# Varying a nanobody against an outer-membrane lipoprotein carrier protein

The surface this nanobody covers is made largely of β-strands, lined with aliphatic and aromatic side chains and bordered by loops that carry acidic residues. It belongs to the outer-membrane lipoprotein carrier protein from Nevskiaceae. All structures and binding outcomes here come from computation, not measurement.

Target sequence: MKLRLFAALLGLASILPAHAEDPQTTLRKFVDGVQTLTADFSQVQSDEAGKVTGTSSGKIALSRPGKFRWTYEKPYAQLMVCDGKKIYLYDPDLAQVTVRSAEQALSGTPAALLSQKALLGDAYTLQDGGSENGASIVRLLPKSQDGDFKSIELWLSNGVPQRMRFHDQLGGKTDIRFTAIKTNPKIDAAQFSFTPPKGAEVVDGGG

Starting nanobody: QVQLQESGGGLVQPGGSLRLSCAASGTSLGFSSVGWYRQAPGKERELVASILGAFYRSYAESVEGRFTISRDNVKNTLYLQMNSLKPEDTAMYYCRDKTTGSWGQGTQVTVSS

This is the structural model for those sequences.
Amino acid sequence: MKLRLFAALLGLASILPAHAEDPQTTLRKFVDGVQTLTADFSQVQSDEAGKVTGTSSGKIALSRPGKFRWTYEKPYAQLMVCDGKKIYLYDPDLAQVTVRSAEQALSGTPAALLSQKALLGDAYTLQDGGSENGASIVRLLPKSQDGDFKSIELWLSNGVPQRMRFHDQLGGKTDIRFTAIKTNPKIDAAQFSFTPPKGAEVVDGGG
Amino acid sequence: QVQLQESGGGLVQPGGSLRLSCAASGTSLGFSSVGWYRQAPGKERELVASILGAFYRSYAESVEGRFTISRDNVKNTLYLQMNSLKPEDTAMYYCRDKTTGSWGQGTQVTVSS
Repeated sequence: MKLRLFAALLGLASILPAHAEDPQTTLRKFVDGVQTLTADFSQVQSDEAGKVTGTSSGKIALSRPGKFRWTYEKPYAQLMVCDGKKIYLYDPDLAQVTVRSAEQALSGTPAALLSQKALLGDAYTLQDGGSENGASIVRLLPKSQDGDFKSIELWLSNGVPQRMRFHDQLGGKTDIRFTAIKTNPKIDAAQFSFTPPKGAEVVDGGG
Repeated sequence: QVQLQESGGGLVQPGGSLRLSCAASGTSLGFSSVGWYRQAPGKERELVASILGAFYRSYAESVEGRFTISRDNVKNTLYLQMNSLKPEDTAMYYCRDKTTGSWGQGTQVTVSS
């Protein structure tokens, strides 16, 4: 009698549902909890067959709402800076700067996606992507079928982004991994401003 | 008003090269998602190559390693360098600003011996 009750109670206690955190809650921990972020990144792009087609690396800084600095350092230098009103794309090898209104230039790039306070906006359906090594995975499914990506996956560990993966319409993947992550560091405001270097050609990108 | 104008198509022998251009106005290609599409006779229009900022470039499997998408932000012009052309590359080629959904009028590429 007591042993059967023990086994039944242990059996009931052993039937714990697998629980994944709601994807909106997971994403909100990041959006509400991280106002500034700095990190190193590595980026690997592969084709449909899984062949690596490109690698790059650099640094990110962001400050909510809508300010970021995304620096490609290797193999080629490129800089994207948003000061909250305008976005600058600087190619030092071409000595060219393109300037556009931030409202018109946001297109689902990693920096724009992470820095927007409307990350939880109406553009995506959120799905639970499970977990991996203590990170929760949020899958973002674009509602528009005309965009660049079929889906985006974001790995979040206690509200801190660890990895992003973009699945493009041609079956390719772009995988971004963050290291040396600092959350809510003090960041010099000059990081989010950009003055075109002397001699660079500046092109109005509309807006 | 977004306007897209393709040029650079033509007749070329197998193994040859062409460079397509798409001049844009009313939008900035440097910050837009833009791509090249093609439509062969009797087929659906298909995405061939795509570019989004410095973030990524992507190619259809059938053209990988032979085609290169690029742009010049000062000229606001999108390019498709097509090398090692094959008869199956014969199509009308279109550029598209995917951000606005706007299309160009197309330029014909014919690969024939």

Residues are numbered sequentially along each chain, without an antibody numbering scheme. At the start, the binder's CDR1 lay against target Ile87, Leu89 and Arg100, its CDR2 reached Phe149 and Asp168, and its CDR3 met Asp148. Each variant was made from, and compared with, the working design, the best one up to that point.

## F31D+S58K

With F31D in CDR1 and S58K in CDR2, computed binding went down sharply. Binder Phe31 had rested on target Ile87, Leu89 and their neighbours, while Ser58 had hydrogen-bonded to target Asp168. The variant had no reliable pose, so its contacts are unknown. Putting a carboxylate on a hydrophobic patch is probably costly, but the lysine may also have contributed.

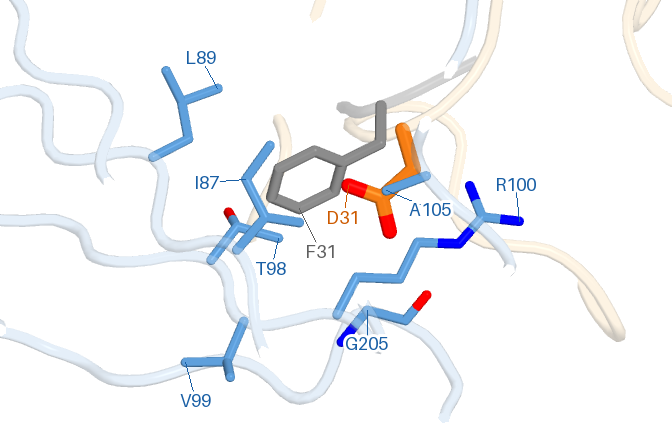
F31D laid onto the earlier design's pose near target Ile87, Leu89 and Arg100, with the old side chain gray, the new one orange and target residues blue. Here and below, any dashes link polar atoms that lie close in one sampled model; the text goes by what most predictions agree on, which may be fewer bonds.

## F55L+Y56H

The CDR2 mutations F55L+Y56H made the modelled interaction much weaker. Binder Phe55 had nestled among target Pro110, Phe149, Phe166 and Ile176, and Tyr56 had hydrogen-bonded to target Asp148. The pose shifted: Leu55 lay against target Tyr72 and Met80, and His56 bonded to target Gln45. The smaller side chains apparently could not hold the loop in its original seat.

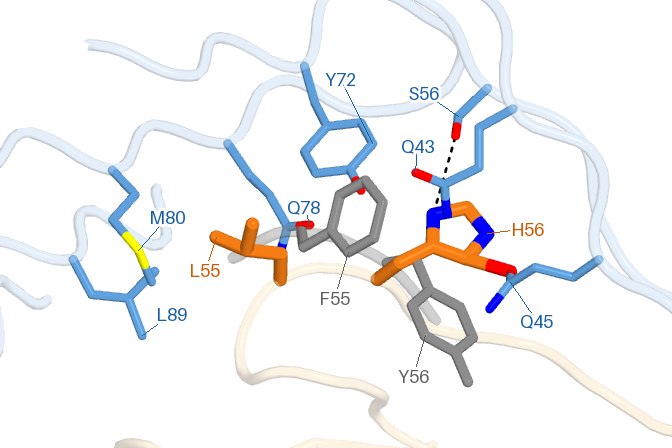
F55L+Y56H near target Gln45, Tyr72 and Met80, with the old binder laid onto the new pose.

## G30W+Y56M

Combining G30W in CDR1 with Y56M in CDR2 was expected to reduce affinity greatly. Binder Gly30 had only grazed target Leu89, whereas Tyr56 had engaged Asp148, Phe149 and Asp168. No dependable pose emerged. Methionine lacks tyrosine's ring and hydroxyl, and tryptophan adds considerable bulk, so either could be responsible.

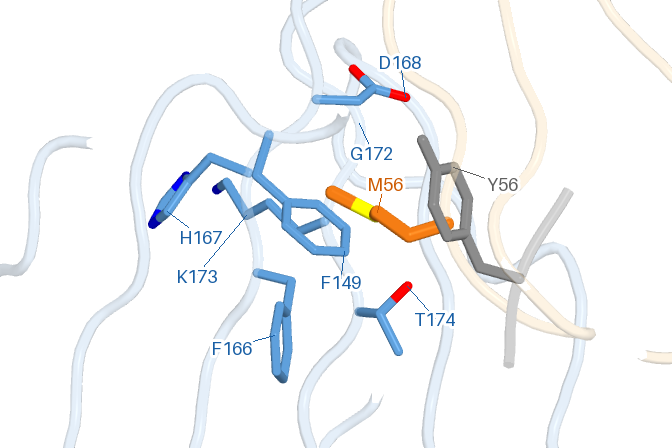
Y56M near target Phe149, Phe166 and Asp168.

## S33H+S58G

Computed binding fell steeply with S33H in CDR1 and S58G in CDR2. Binder His33 kept the serine's hydrogen bond to target Asp148, but Tyr56 lost its own bond to that residue. Gly58 gave up the hydrogen bond to target Asp168 and the contact with Leu170. This suggests a sensitive polar network around the aspartates, though neither mutation was tested alone.

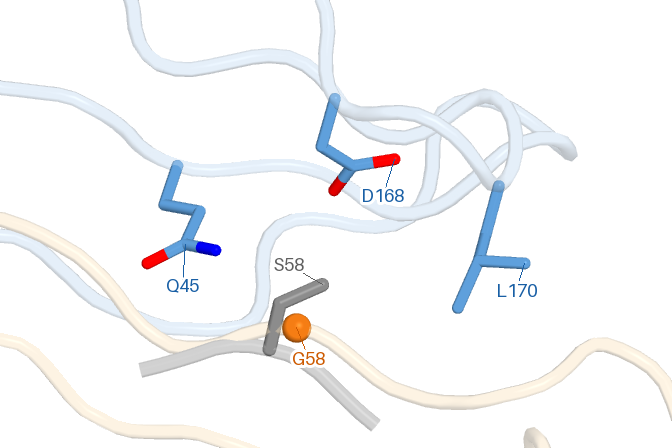
S58G near target Gln45, Asp168 and Leu170.

## Y59F

Y59F, in CDR2, made the modelled interaction stronger. The mutation removed a hydroxyl from a ring that only brushed target Leu170, both before and after, so the contacts do not explain the gain. Phe59 entered the working design.

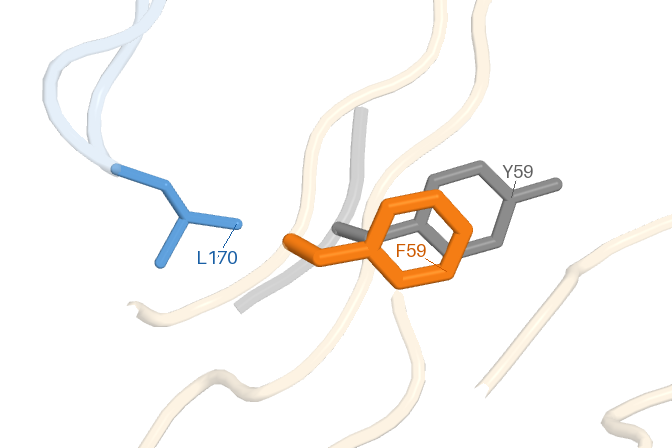
Y59F beside target Leu170.

## S28N+L52I

For S28N in CDR1 with L52I in CDR2, a large drop in affinity was predicted. Binder Asn28 still touched target Gly205 but lacked the backbone hydrogen bond that serine had made there. Ile52 kept leucine's contact with target Phe149 and added Asp148, yet binder Phe55 came away from target Phe149, Phe166 and Thr174. Isoleucine branches closer to the backbone, which may have disturbed the loop.

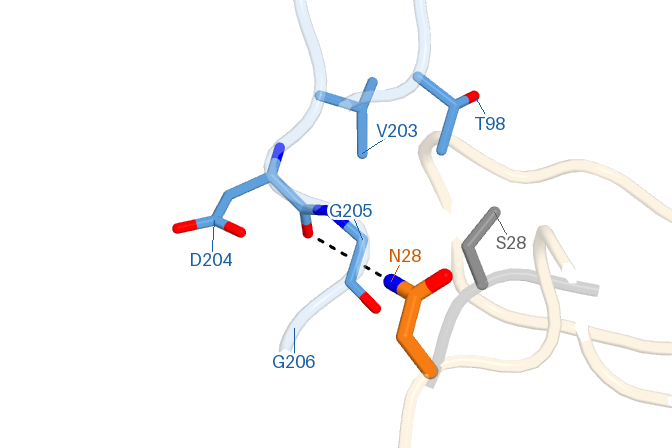
S28N near target Thr98, Val203 and Gly205.

## S28E+R57T

S28E in CDR1 and R57T in CDR2 together raised computed binding. Binder Glu28 traded the backbone hydrogen bond with target Gly205 for one with Arg100, and also lay against Thr98. Thr57 made only slight contact with target Gln45, where arginine had formed a backbone hydrogen bond. An acid near target Arg100 is plausibly favorable, but the gain belongs to the pair, and both were carried forward.

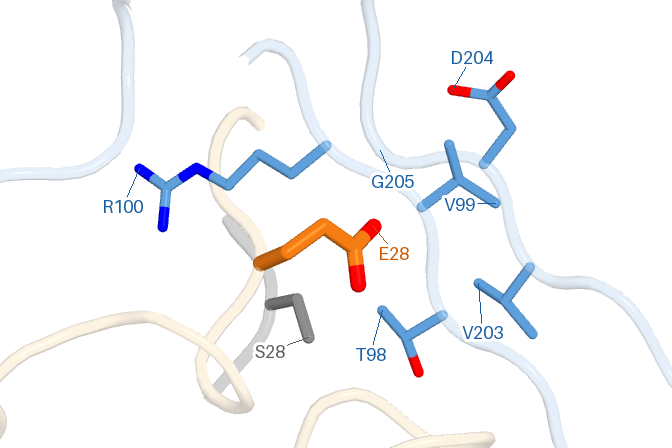
S28E near target Thr98, Arg100 and Gly205.

## S32D+K98R

Adding S32D in CDR1 and K98R in CDR3 was expected to enhance affinity. Binder Asp32 turned a hydrogen bond with target Arg100 into a salt bridge. Arg98 kept lysine's salt bridge to target Asp148 and also pressed against that residue, while binder Phe31 gained contact with target Leu106. Each new side chain faced an opposite charge, a likely reason for their joint benefit. Both joined the working design.

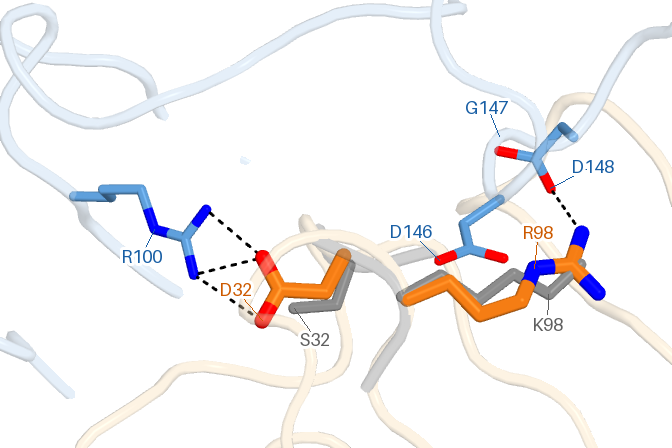
S32D+K98R near target Arg100, Asp146 and Asp148.

## G53F

The modelled interaction became far weaker with G53F in CDR2. Binder Gly53 had made no lasting target contact, and the new ring reached Met80 and Thr109. However, binder Phe31 lost target Leu106, Leu52 lost Thr109, and Tyr56 lost its hydrogen bond to Asp148. The added bulk seems to have displaced more useful contacts than it supplied.

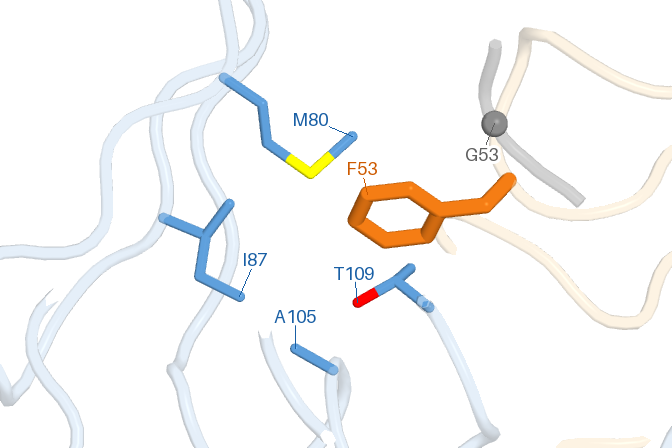
G53F near target Met80, Ile87 and Thr109.

## Y56G

On its own, the CDR2 mutation Y56G sent computed binding far down. Without the tyrosine, this position lost its hydrogen bond to target Asp148 and its packing against Phe149 and Asp168, and merely skimmed Gln45. CDR1 contacts with target Thr98, Val99 and Arg100 were also lost, suggesting that the ring helps position the whole binder.

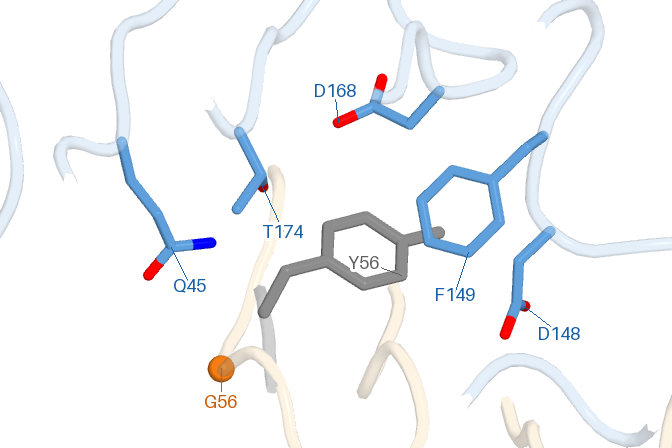
Y56G near target Asp148, Phe149 and Asp168.

## Y56G+F59Y

Y56G+F59Y, both in CDR2, was predicted to reduce affinity severely. Binder Gly56 again lacked the tyrosine's contacts with target Asp148, Phe149 and Asp168, and the restored Tyr59 hardly met Leu170. Since Y56G alone had caused a large loss, it probably accounted for this one too.

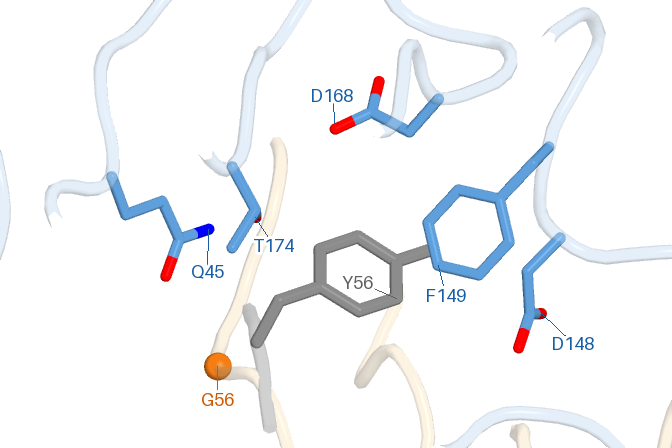
Y56G near target Gln45, Asp148 and Phe149.

## F59Y

Reverting this CDR2 position alone, with F59Y, left computed binding about the same. Either ring stayed at the fringe of target Leu170. The earlier advantage of phenylalanine therefore did not show in this background, although the working design kept Phe59.

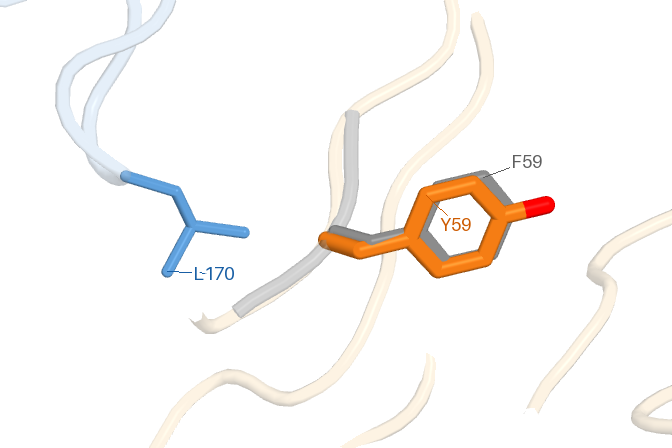
F59Y beside target Leu170.

## L52I

L52I alone, in CDR2, weakened the modelled interaction greatly. Binder Leu52 had by now been touching target Gly108, Thr109, Asp148 and Phe149, and isoleucine kept only Asp148 and Phe149. Binder Phe55 also lost its backbone hydrogen bond to target Gln43. Because the two side chains are isomers, shape is the likely cause, and this mutation may explain the earlier S28N+L52I result.

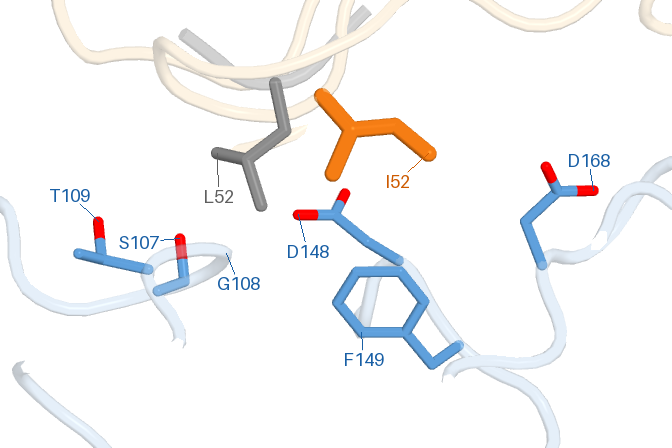
L52I near target Gly108, Thr109, Asp148 and Phe149.

## E28K+F31I

With the CDR1 pair E28K+F31I, expected affinity dropped a long way. In the working design, binder Glu28 formed a salt bridge with target Arg100, and Phe31 spread across Ile87, Tyr88, Leu89 and Leu106. The variant could not be placed with confidence. Lysine might repel the arginine, and isoleucine might cover too little of the patch, but the effects were not separated.

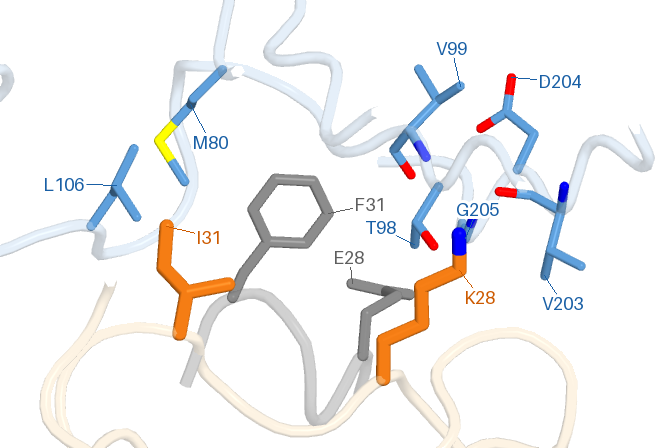
E28K+F31I laid onto the earlier design's pose, near target Thr98, Val99 and Leu106.

## A54P+F59Y

The CDR2 combination A54P+F59Y left the modelled interaction essentially unchanged. Binder Pro54 kept alanine's contacts with target Tyr72 and Gln78 and added Met80 and Leu89, while Tyr59 remained marginal to Leu170. Proline appeared to fit, but the extra contacts brought no clear gain, and neither mutation was retained.

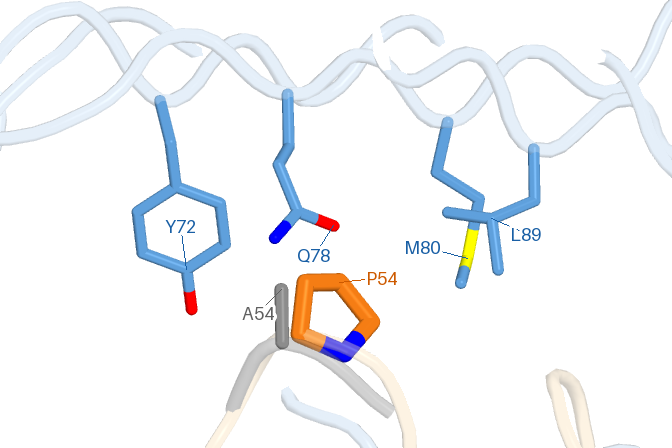
A54P near target Tyr72, Gln78, Met80 and Leu89.

## The resulting design

The best design overall carried S28E+S32D+R57T+Y59F+K98R. Its computed binding was far stronger than that of the starting nanobody, and its interface was predicted with confidence.

Final sequence: QVQLQESGGGLVQPGGSLRLSCAASGTELGFDSVGWYRQAPGKERELVASILGAFYTSFAESVEGRFTISRDNVKNTLYLQMNSLKPEDTAMYYCRDRTTGSWGQGTQVTVSS

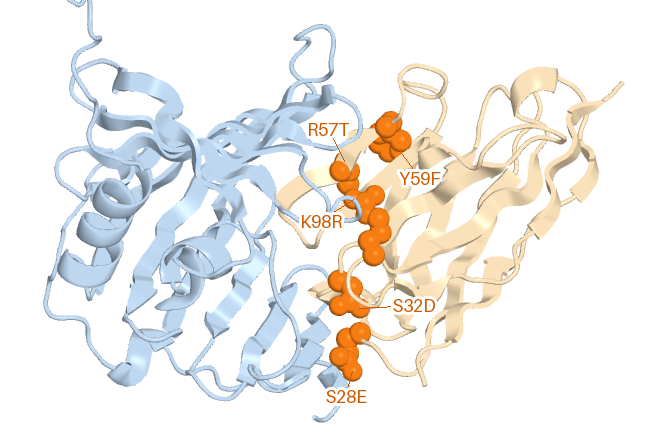
The final complex, with the target pale blue, the binder pale orange and the side chains that differ from the start as orange spheres.

## What this target wants from a binder

The predictions favor an aromatic core: binder Phe31 on the patch around target Ile87 and Leu89, Phe55 among Phe149, Phe166 and Ile176, and Tyr56 against Phe149 with a hydrogen bond to Asp148. Tyr56 has the firmest support, since the other two were only changed in pairs. Beside this core, the models prefer leucine at binder position 52 and glycine at 53.

Around it, they favor complementary charges, with acids at binder positions 28 and 32 facing target Arg100, and arginine at 98 facing Asp148. Serines at binder positions 33 and 58 supply hydrogen bonds to target Asp148 and Asp168. Position 59 accepted either phenylalanine or tyrosine, and 54 appeared to tolerate proline.

The predictions argue against replacing the core rings with smaller or charged side chains, putting isoleucine at 52, or adding bulk at 53. A positive charge facing target Arg100 also looks unfavorable, though it was never tested alone.